User: The target is a muconolactone isomerase domain-containing protein from Cyanobacteriota.

Target sequence: MNRYMVEVTLSGVDPNQFETLAAKEQEVVAELTKTGFIEQIYVRNDLSGAYLVVEERDESYVRQQFNRFPLFPYMTLKLVQLQNQS

Starting nanobody, numbered sequentially: QVQLQESGGGLVQAGGSLRLSCAASGRIFYILGMGWFRQAPGKEREFVATINFYDDKTYYTDSVKGRFTISRDNAKNTVYLQMNSLKPDDTAVYYCAARFNPRVDPRNQNNYNYWGQGTQVTVSS

Structure prediction before any mutation:
């Protein structure tokens, strides 16, 4: 298992759909927190995105988990592998 | 911007009950817990109760256990604090707070990212 910092930047979200998508996104985030995929979240002060600390096998599995987010079509992801902590 | 709006405060006689509500609105994502803190005149703000949104686990300060119950609306970013058997020592401004980090001490006010304006609760003897 590896740890990653995932920089999420949101753009182009339809304002008429944002509230609905964000509510569904919160359910997915809660589920993925419970499974241990999401370890920490830091939201940008300007609300343009967030930084997530996640744990997964590799980058492809990280990206596969992000496909589950309702806001995924509006995301740009940048992944950086972190040192493991034991 | 996330906005937290408290309601339900007021004046009540000792032994009475109040129910506080707090609703989060605005550009909301990644709220994983909400709770209540209180500040009496001349005192530091202190933890009262909190609930995790991902596992529904609740935490209370010792002085309110058995008297206060925190709950949430699963369909909304809203929490409630049912306050029973109120005492004059419960008199304070009650603040709603929200957090988005799951791996932090939920009793520590420094781990909360959004705060309401507060609602006054006054318990007369």
């Amino acid at each position: 298992m590896n740890r990653y910092m995932v920089e999420v930047t949101l753009s182009g979200v339809d304002p008429n759909q944002f509230e609905t998508l964000a509510a569904k996104e919160q359910e997915v985030v809660a589920e993925l927190t419970k499974t241990g995929f999401i370890e920490q979240i830091y939201v940008r002060n300007d609300l343009s995105g967030a930084y997530l600390v996640v744990e997964e096998r590799d980058e492809s599995y990280v990206r596969q988990q992000f496909n589950r987010f309702p806001l995924f079509p509006y995301m740009t992801l940048k992944l950086v592998q972190l040192q493991n902590q034991s | 911007q996330v906005q937290l709006q408290e309601s339900g405060g007021g004046l009540v006689q000792a032994g009475g009950s109040l129910r506080l509500s707090c609703a989060a609105s605005g550009r909301i994502f990644y709220i994983l817990g909400m709770g209540w803190f209180r500040q009496a005149p001349g005192k530091e703000r202190e933890f009262v109760a909190t609930i995790n949104f991902y596992d529904d686990k609740t935490y209370y300060t010792d002085s309110v256990k058995g008297r206060f119950t925190i709950s949430r609306d699963n369909a909304k970013n809203t929490v409630y604090l049912q306050m029973n058997s109120l005492k004059p020592d419960d008199t304070a401004v009650y603040y709603c707070a929200a957090r988005f980090n799951p791996r932090v001490d939920p009793r520590n006010q420094n781990n909360y990212n959004y705060w309401g304006q507060g609602t006054q609760v006054t318990v007369s003897s």

Expert: All structures and binding outcomes here are predicted, not measured.

User: The first step gives the binder isoleucine in place of Leu32, which rests on target Val29, Ala30 and Thr33, and histidine in place of Phe53, which grazes target Gln26. Is it at least as good as the start?

Expert: No, it is predicted to fall short, with no reliable placement on the target. Isoleucine's branching near the backbone may fit the target helix poorly, though histidine could also be responsible. The start remains the running best.

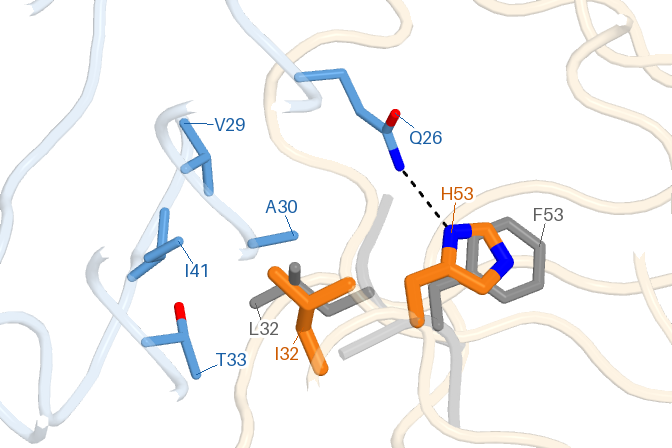
Isoleucine in place of Leu32 and histidine in place of Phe53 near target Gln26, Val29 and Thr33, with old side chains gray, new ones orange and target residues blue. These views use one predicted model apiece and draw its polar contacts as dashes; some don't hold up in repeat predictions, and the text doesn't count them.

User: Next come serine in place of Phe29, phenylalanine in place of Tyr54 and tyrosine in place of Pro102. Phe29 contacts target Leu10, Phe18 and Val43, Tyr54 target Ala30 and Thr33, and Pro102 target Thr33. Does this compromise binding?

Expert: Yes, severely in the prediction, and no clear binding mode emerges. Serine probably leaves a hydrophobic patch uncovered, but its effect isn't isolated.

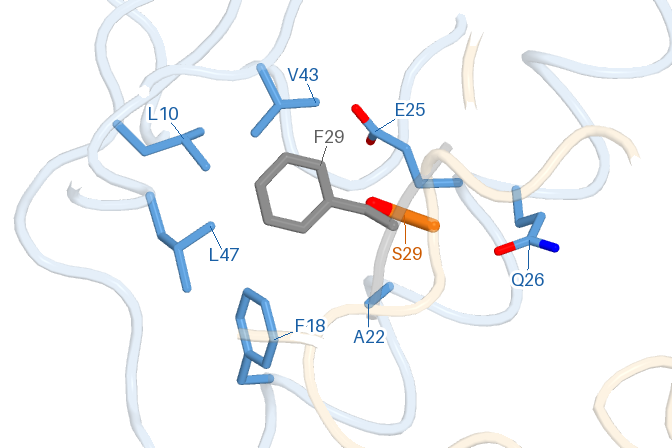
Serine in place of Phe29, overlaid on the earlier pose near target Leu10, Phe18 and Val43.

User: Binder Tyr30 hydrogen-bonds to target Glu25 and lies against target Val29, Ile41, Val43 and Ala50. Is binding lost with aspartate in place of both Tyr30 and helix-facing Tyr54, plus arginine in place of Tyr114, which has no steady contact?

Expert: Yes, predicted binding declines sharply, leaving no trustworthy contacts. Aspartate at 30 would put a negative charge among hydrophobic residues and beside a glutamate, a likely penalty.

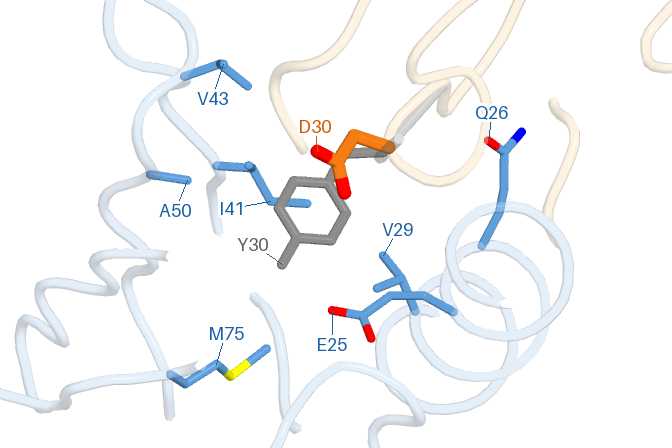
Aspartate in place of Tyr30, overlaid on the earlier pose near target Glu25, Val29 and Ile41.

User: Take leucine in place of both Phe29, on the target's hydrophobic patch, and Phe53, beside target Gln26. Does that make a weaker binder?

Expert: No, a stronger one is predicted, and it becomes the running best. Leu29 brushes target Ala22, Gln26, Val43 and Leu71, while Leu53 grazes target Ala30. Such light contacts don't explain the gain.

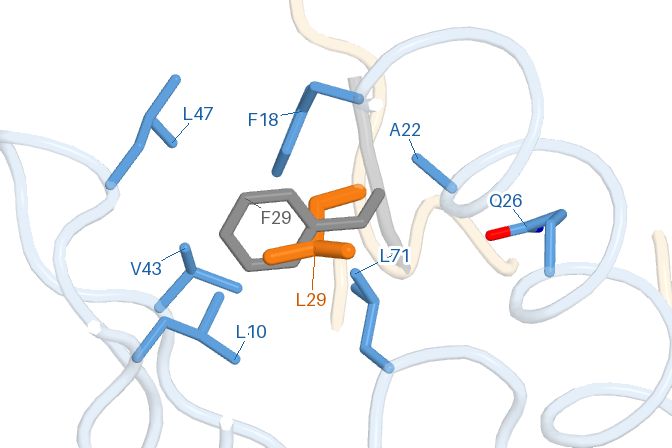
Leucine in place of Phe29 near target Phe18, Ala22, Val43 and Leu71.

User: How does binding shift with glutamine in place of Leu29, isoleucine in place of Leu53 and serine in place of Tyr54? The leucines make those light contacts, and Tyr54 covers target Ala30 and Thr33.

Expert: It shifts far downward in the prediction, with no dependable pose. Polar side chains at 29 and 54 plausibly sacrifice hydrophobic packing.

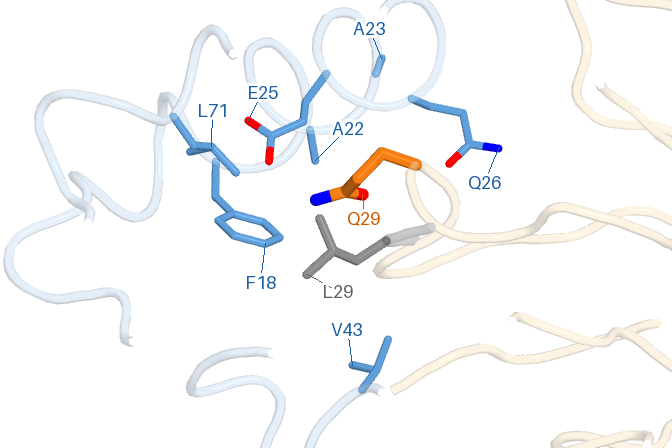
Glutamine in place of Leu29, overlaid on the earlier pose near target Phe18, Ala22 and Val43.

User: Now consider phenylalanine in place of Ile28, which skims target Ala22, and tyrosine in place of Arg107, which has no lasting contact. Does this at least match the running best?

Expert: Yes, it is predicted to surpass it by far, and both mutations carry forward. Phe28 lightly touches target Phe18, Ala22 and Leu47, while Tyr107 makes no steady contact. Binder Leu29 settles against target Val43 and binder Pro102 against target Ile41, though binder Tyr30 loses a backbone hydrogen bond to target Gln26. The loops may seat better, but neither mutation can be credited alone.

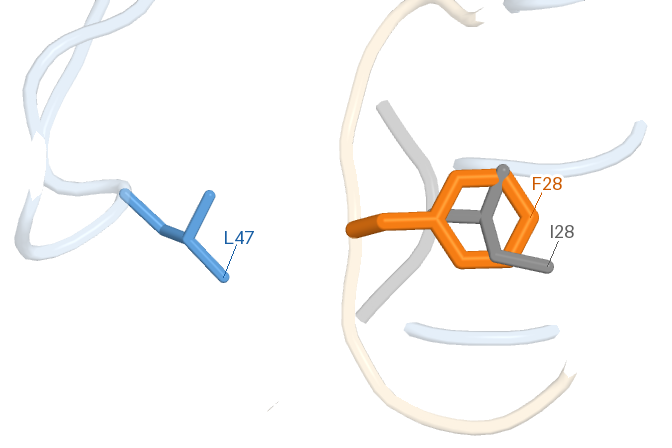
Phenylalanine in place of Ile28 near target Leu47.

User: Binder Tyr30 still bonds to target Glu25 amid hydrophobic neighbors, and binder Pro102 meets target Thr33, Gln40 and Ile41. Do glutamine in place of Tyr30 and leucine in place of Pro102 compromise binding?

Expert: Yes, modelled binding suffers greatly, and the placement is uncertain. Glutamine can hydrogen-bond but probably cannot replace the ring's packing, and losing proline may loosen CDR3.

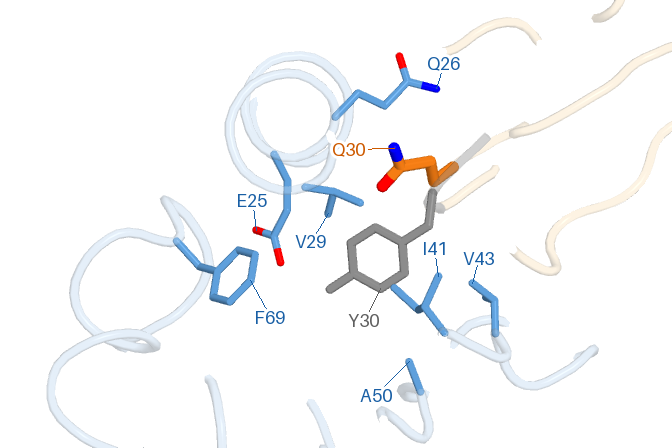
Glutamine in place of Tyr30 near target Glu25, Val29 and Val43.

User: Is binding lost with isoleucine in place of Arg27, which lies against target Phe18 and Leu47, and tyrosine in place of Pro102, tucked against target Thr33, Gln40 and Ile41?

Expert: Yes, it is expected to decline steeply, with no convincing pose. Every replacement of Pro102 so far accompanies a large loss, suggesting its compact ring matters, although it never changes alone.

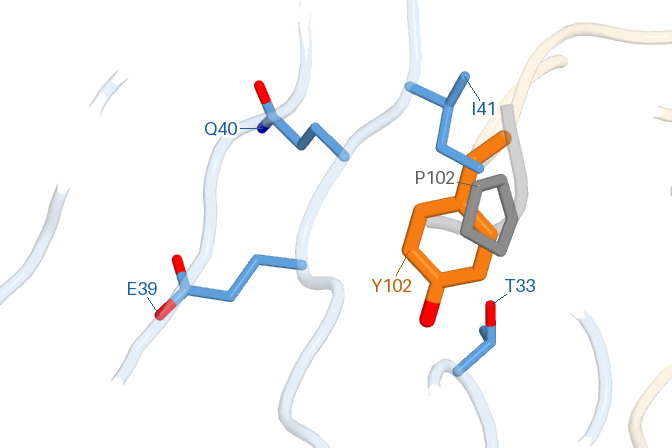
Tyrosine in place of Pro102 near target Thr33, Gln40 and Ile41.

User: The next step has valine in place of Tyr30, the partner of target Glu25, and threonine in place of Ile31, which makes a backbone hydrogen bond to target Gln26. Is the binder weaker?

Expert: Yes, much weaker by prediction, with no reliable contacts to inspect. Valine is hydrophobic but short and lacks a hydroxyl, so it probably cannot bridge the target's helix and strands as tyrosine does. Threonine may contribute too.

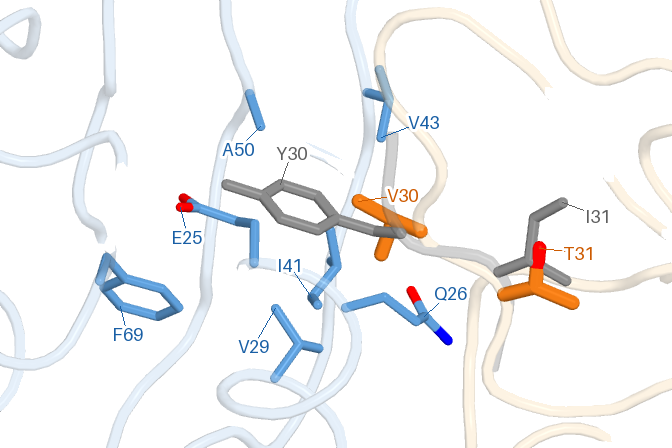
Valine in place of Tyr30 and threonine in place of Ile31 near target Glu25, Gln26 and Ile41.

User: How does binding move with proline in place of Leu29 and phenylalanine in place of both Ile31 and Leu32? Leu29 contacts target Phe18 and Val43, Ile31 target Gln26, and Leu32 target Val29, Thr33 and Ile41.

Expert: Computed binding moves far downward, and the complex is poorly defined. Proline may distort CDR1, and the added rings may crowd the target helix.

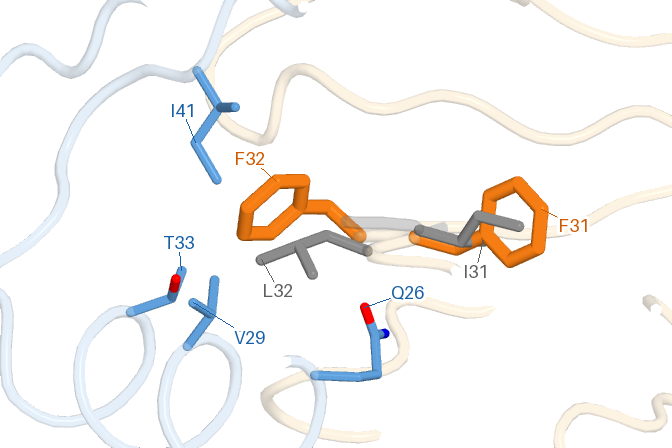
Phenylalanine in place of Ile31 and Leu32, overlaid on the earlier pose near target Gln26, Val29 and Thr33.

User: Consider glutamine in place of Gly26, which grazes target Glu19, and methionine in place of Leu32, on target Val29, Thr33 and Ile41. Does this clear the bar set by the running best?

Expert: No, the prediction falls short. Binder Gln26 finds no steady partner, while Met32 keeps leucine's contacts and adds target Ala30. Binder Leu29 trades target Val43 for Ala22, Glu25 and Leu71, and binder Phe100 loses target Ile41 and Tyr42. Reduced packing against the strands may outweigh the additions.

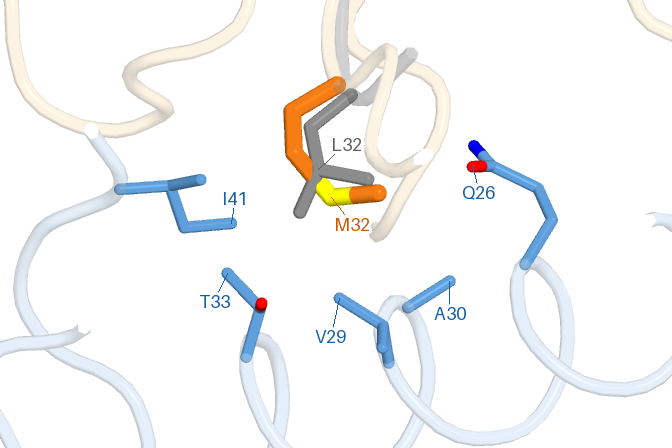
Methionine in place of Leu32 near target Val29, Ala30, Thr33 and Ile41.

User: Next are lysine in place of Arg27, arginine in place of Leu32 and leucine in place of Phe100. Arg27 touches target Phe18 and Leu47, Leu32 target Val29, Thr33 and Ile41, and Phe100 target Ile41, Tyr42 and Val43. Is binding compromised?

Expert: Yes, heavily according to the prediction, which offers no firm pose. Burying arginine's charge at leucine's largely nonpolar site is one plausible cause.

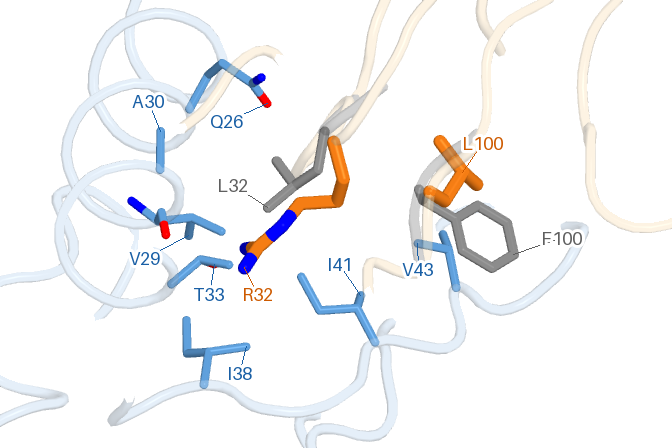
Arginine in place of Leu32 and leucine in place of Phe100, overlaid on the earlier pose near target Val29, Ile41 and Val43.

User: Is binding lost with lysine in place of Gly26, beside target Glu19, and isoleucine in place of Leu29, on target Phe18 and Val43?

Expert: Yes, predicted binding drops sharply. Lys26 only grazes target Glu19, and Ile29 meets target Phe18, Ala22 and Glu25. Binder Arg27 gains a salt bridge to target Glu19, but binder Tyr30 loses its hydrogen bond and packing with target Glu25, and binder Phe100 loses target Ile41. The salt bridge apparently cannot offset a disturbed core.

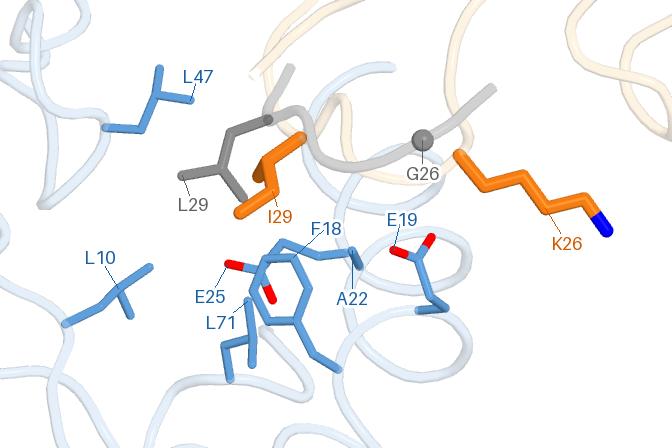
Isoleucine in place of Leu29 and lysine in place of Gly26 near target Phe18, Glu19 and Glu25.

User: Take aspartate in place of Gly26, phenylalanine in place of Leu53 and asparagine in place of Tyr54. Gly26 skims target Glu19, Leu53 brushes target Gln26 and Ala30, and Tyr54 covers target Ala30 and Thr33. Is this a weaker binder?

Expert: Yes, it is modelled as far weaker, with no settled placement. Aspartate may repel target Glu19, and asparagine probably covers the helix less well than a ring.

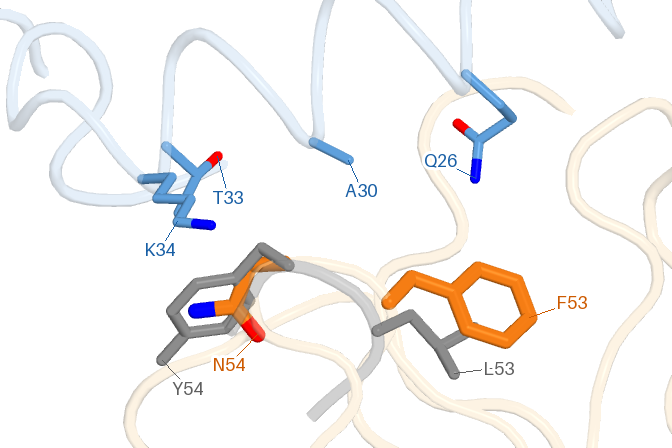
Asparagine in place of Tyr54 and phenylalanine in place of Leu53 near target Gln26, Ala30 and Thr33.

User: At those same helix contacts, how does binding shift with phenylalanine in place of Leu53 and glutamate in place of Tyr54?

Expert: The predicted shift is far downward, again without a credible pose. The starting design docks with Phe53, so losing the ring at 54 seems the likelier cause.

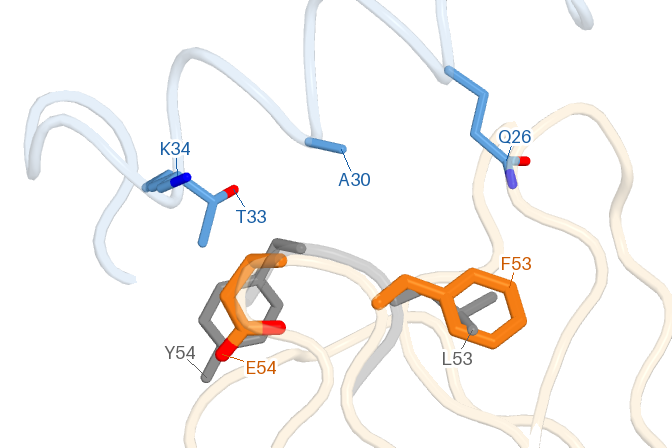
Glutamate in place of Tyr54 and phenylalanine in place of Leu53 near target Ala30, Thr33 and Lys34.

User: Consider phenylalanine in place of Tyr54, histidine in place of Phe100 and lysine in place of Arg103. Tyr54 covers target Ala30 and Thr33, and Phe100 target Ile41, Tyr42 and Val43. Arg103 leans on target Glu39 and hydrogen-bonds to the target backbone there and at Thr33. Is this at least as good as the running best?

Expert: Yes, it is predicted to surpass it, and all three mutations stay. Phe54 keeps tyrosine's contacts, suggesting the hydroxyl is dispensable. His100 retains target Val43, and Lys103 just brushes target Glu39. Binder Arg27 gains a hydrogen bond to the backbone of target Leu47, binder Phe28 settles against target Gln26, and binder Leu29 trades target Val43 for Ala22. These CDR1 gains may outweigh the CDR3 losses, though no single mutation earns the credit.

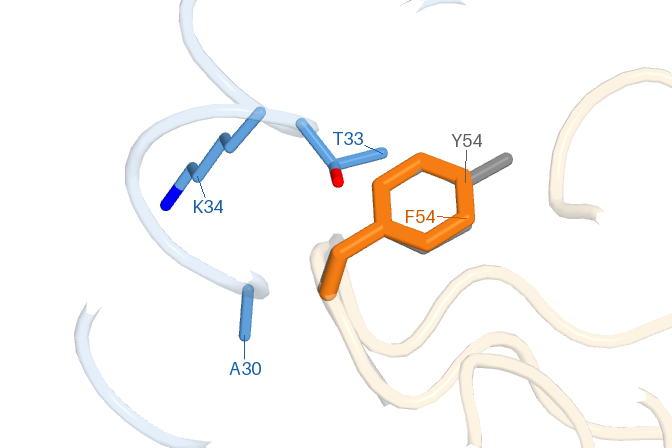
Phenylalanine in place of Tyr54 near target Ala30, Thr33 and Lys34.

User: Which design is best overall, and what does this target want?

Expert: That variant is best, with a confidently modelled interface and far better predicted binding than the start. It carries Phe28, Leu29, Leu53, Phe54, His100, Lys103 and Tyr107.

Final sequence: QVQLQESGGGLVQAGGSLRLSCAASGRFLYILGMGWFRQAPGKEREFVATINLFDDKTYYTDSVKGRFTISRDNAKNTVYLQMNSLKPDDTAVYYCAARHNPKVDPYNQNNYNYWGQGTQVTVSS

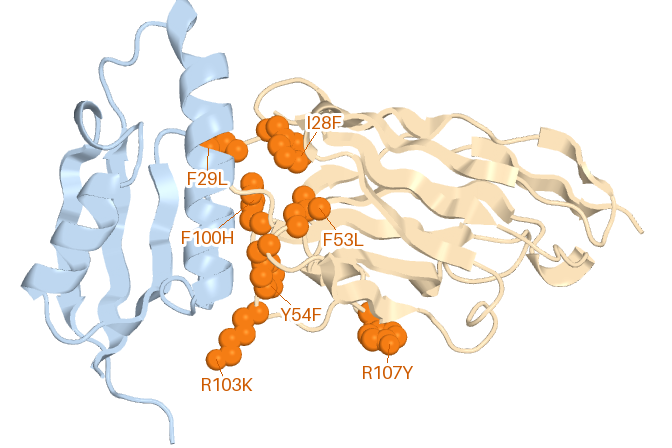
The final complex, with the target pale blue, the binder pale orange and side chains that differ from the start as orange spheres.

The predictions favor a largely hydrophobic face across the target's helix and neighboring strands, though each preference is inferred from combined mutations. In CDR1, they favor Tyr30 reaching target Glu25, Val29, Ile41 and Val43, with leucines at 29 and 32, a ring at 28, Ile31's backbone bond to target Gln26, and Arg27 against target Phe18 and Leu47.

Binder position 54 suits an aromatic ring over target Ala30 and Thr33. In CDR3, the favored arrangement is histidine or phenylalanine at 100 on target Val43, Asn101 bonded to the backbone of target Ile41, and proline at 102. The predictions argue against replacing Tyr30 or Pro102, against small polar or acidic residues at 54, and against polar, charged or beta-branched side chains at 29 and 32.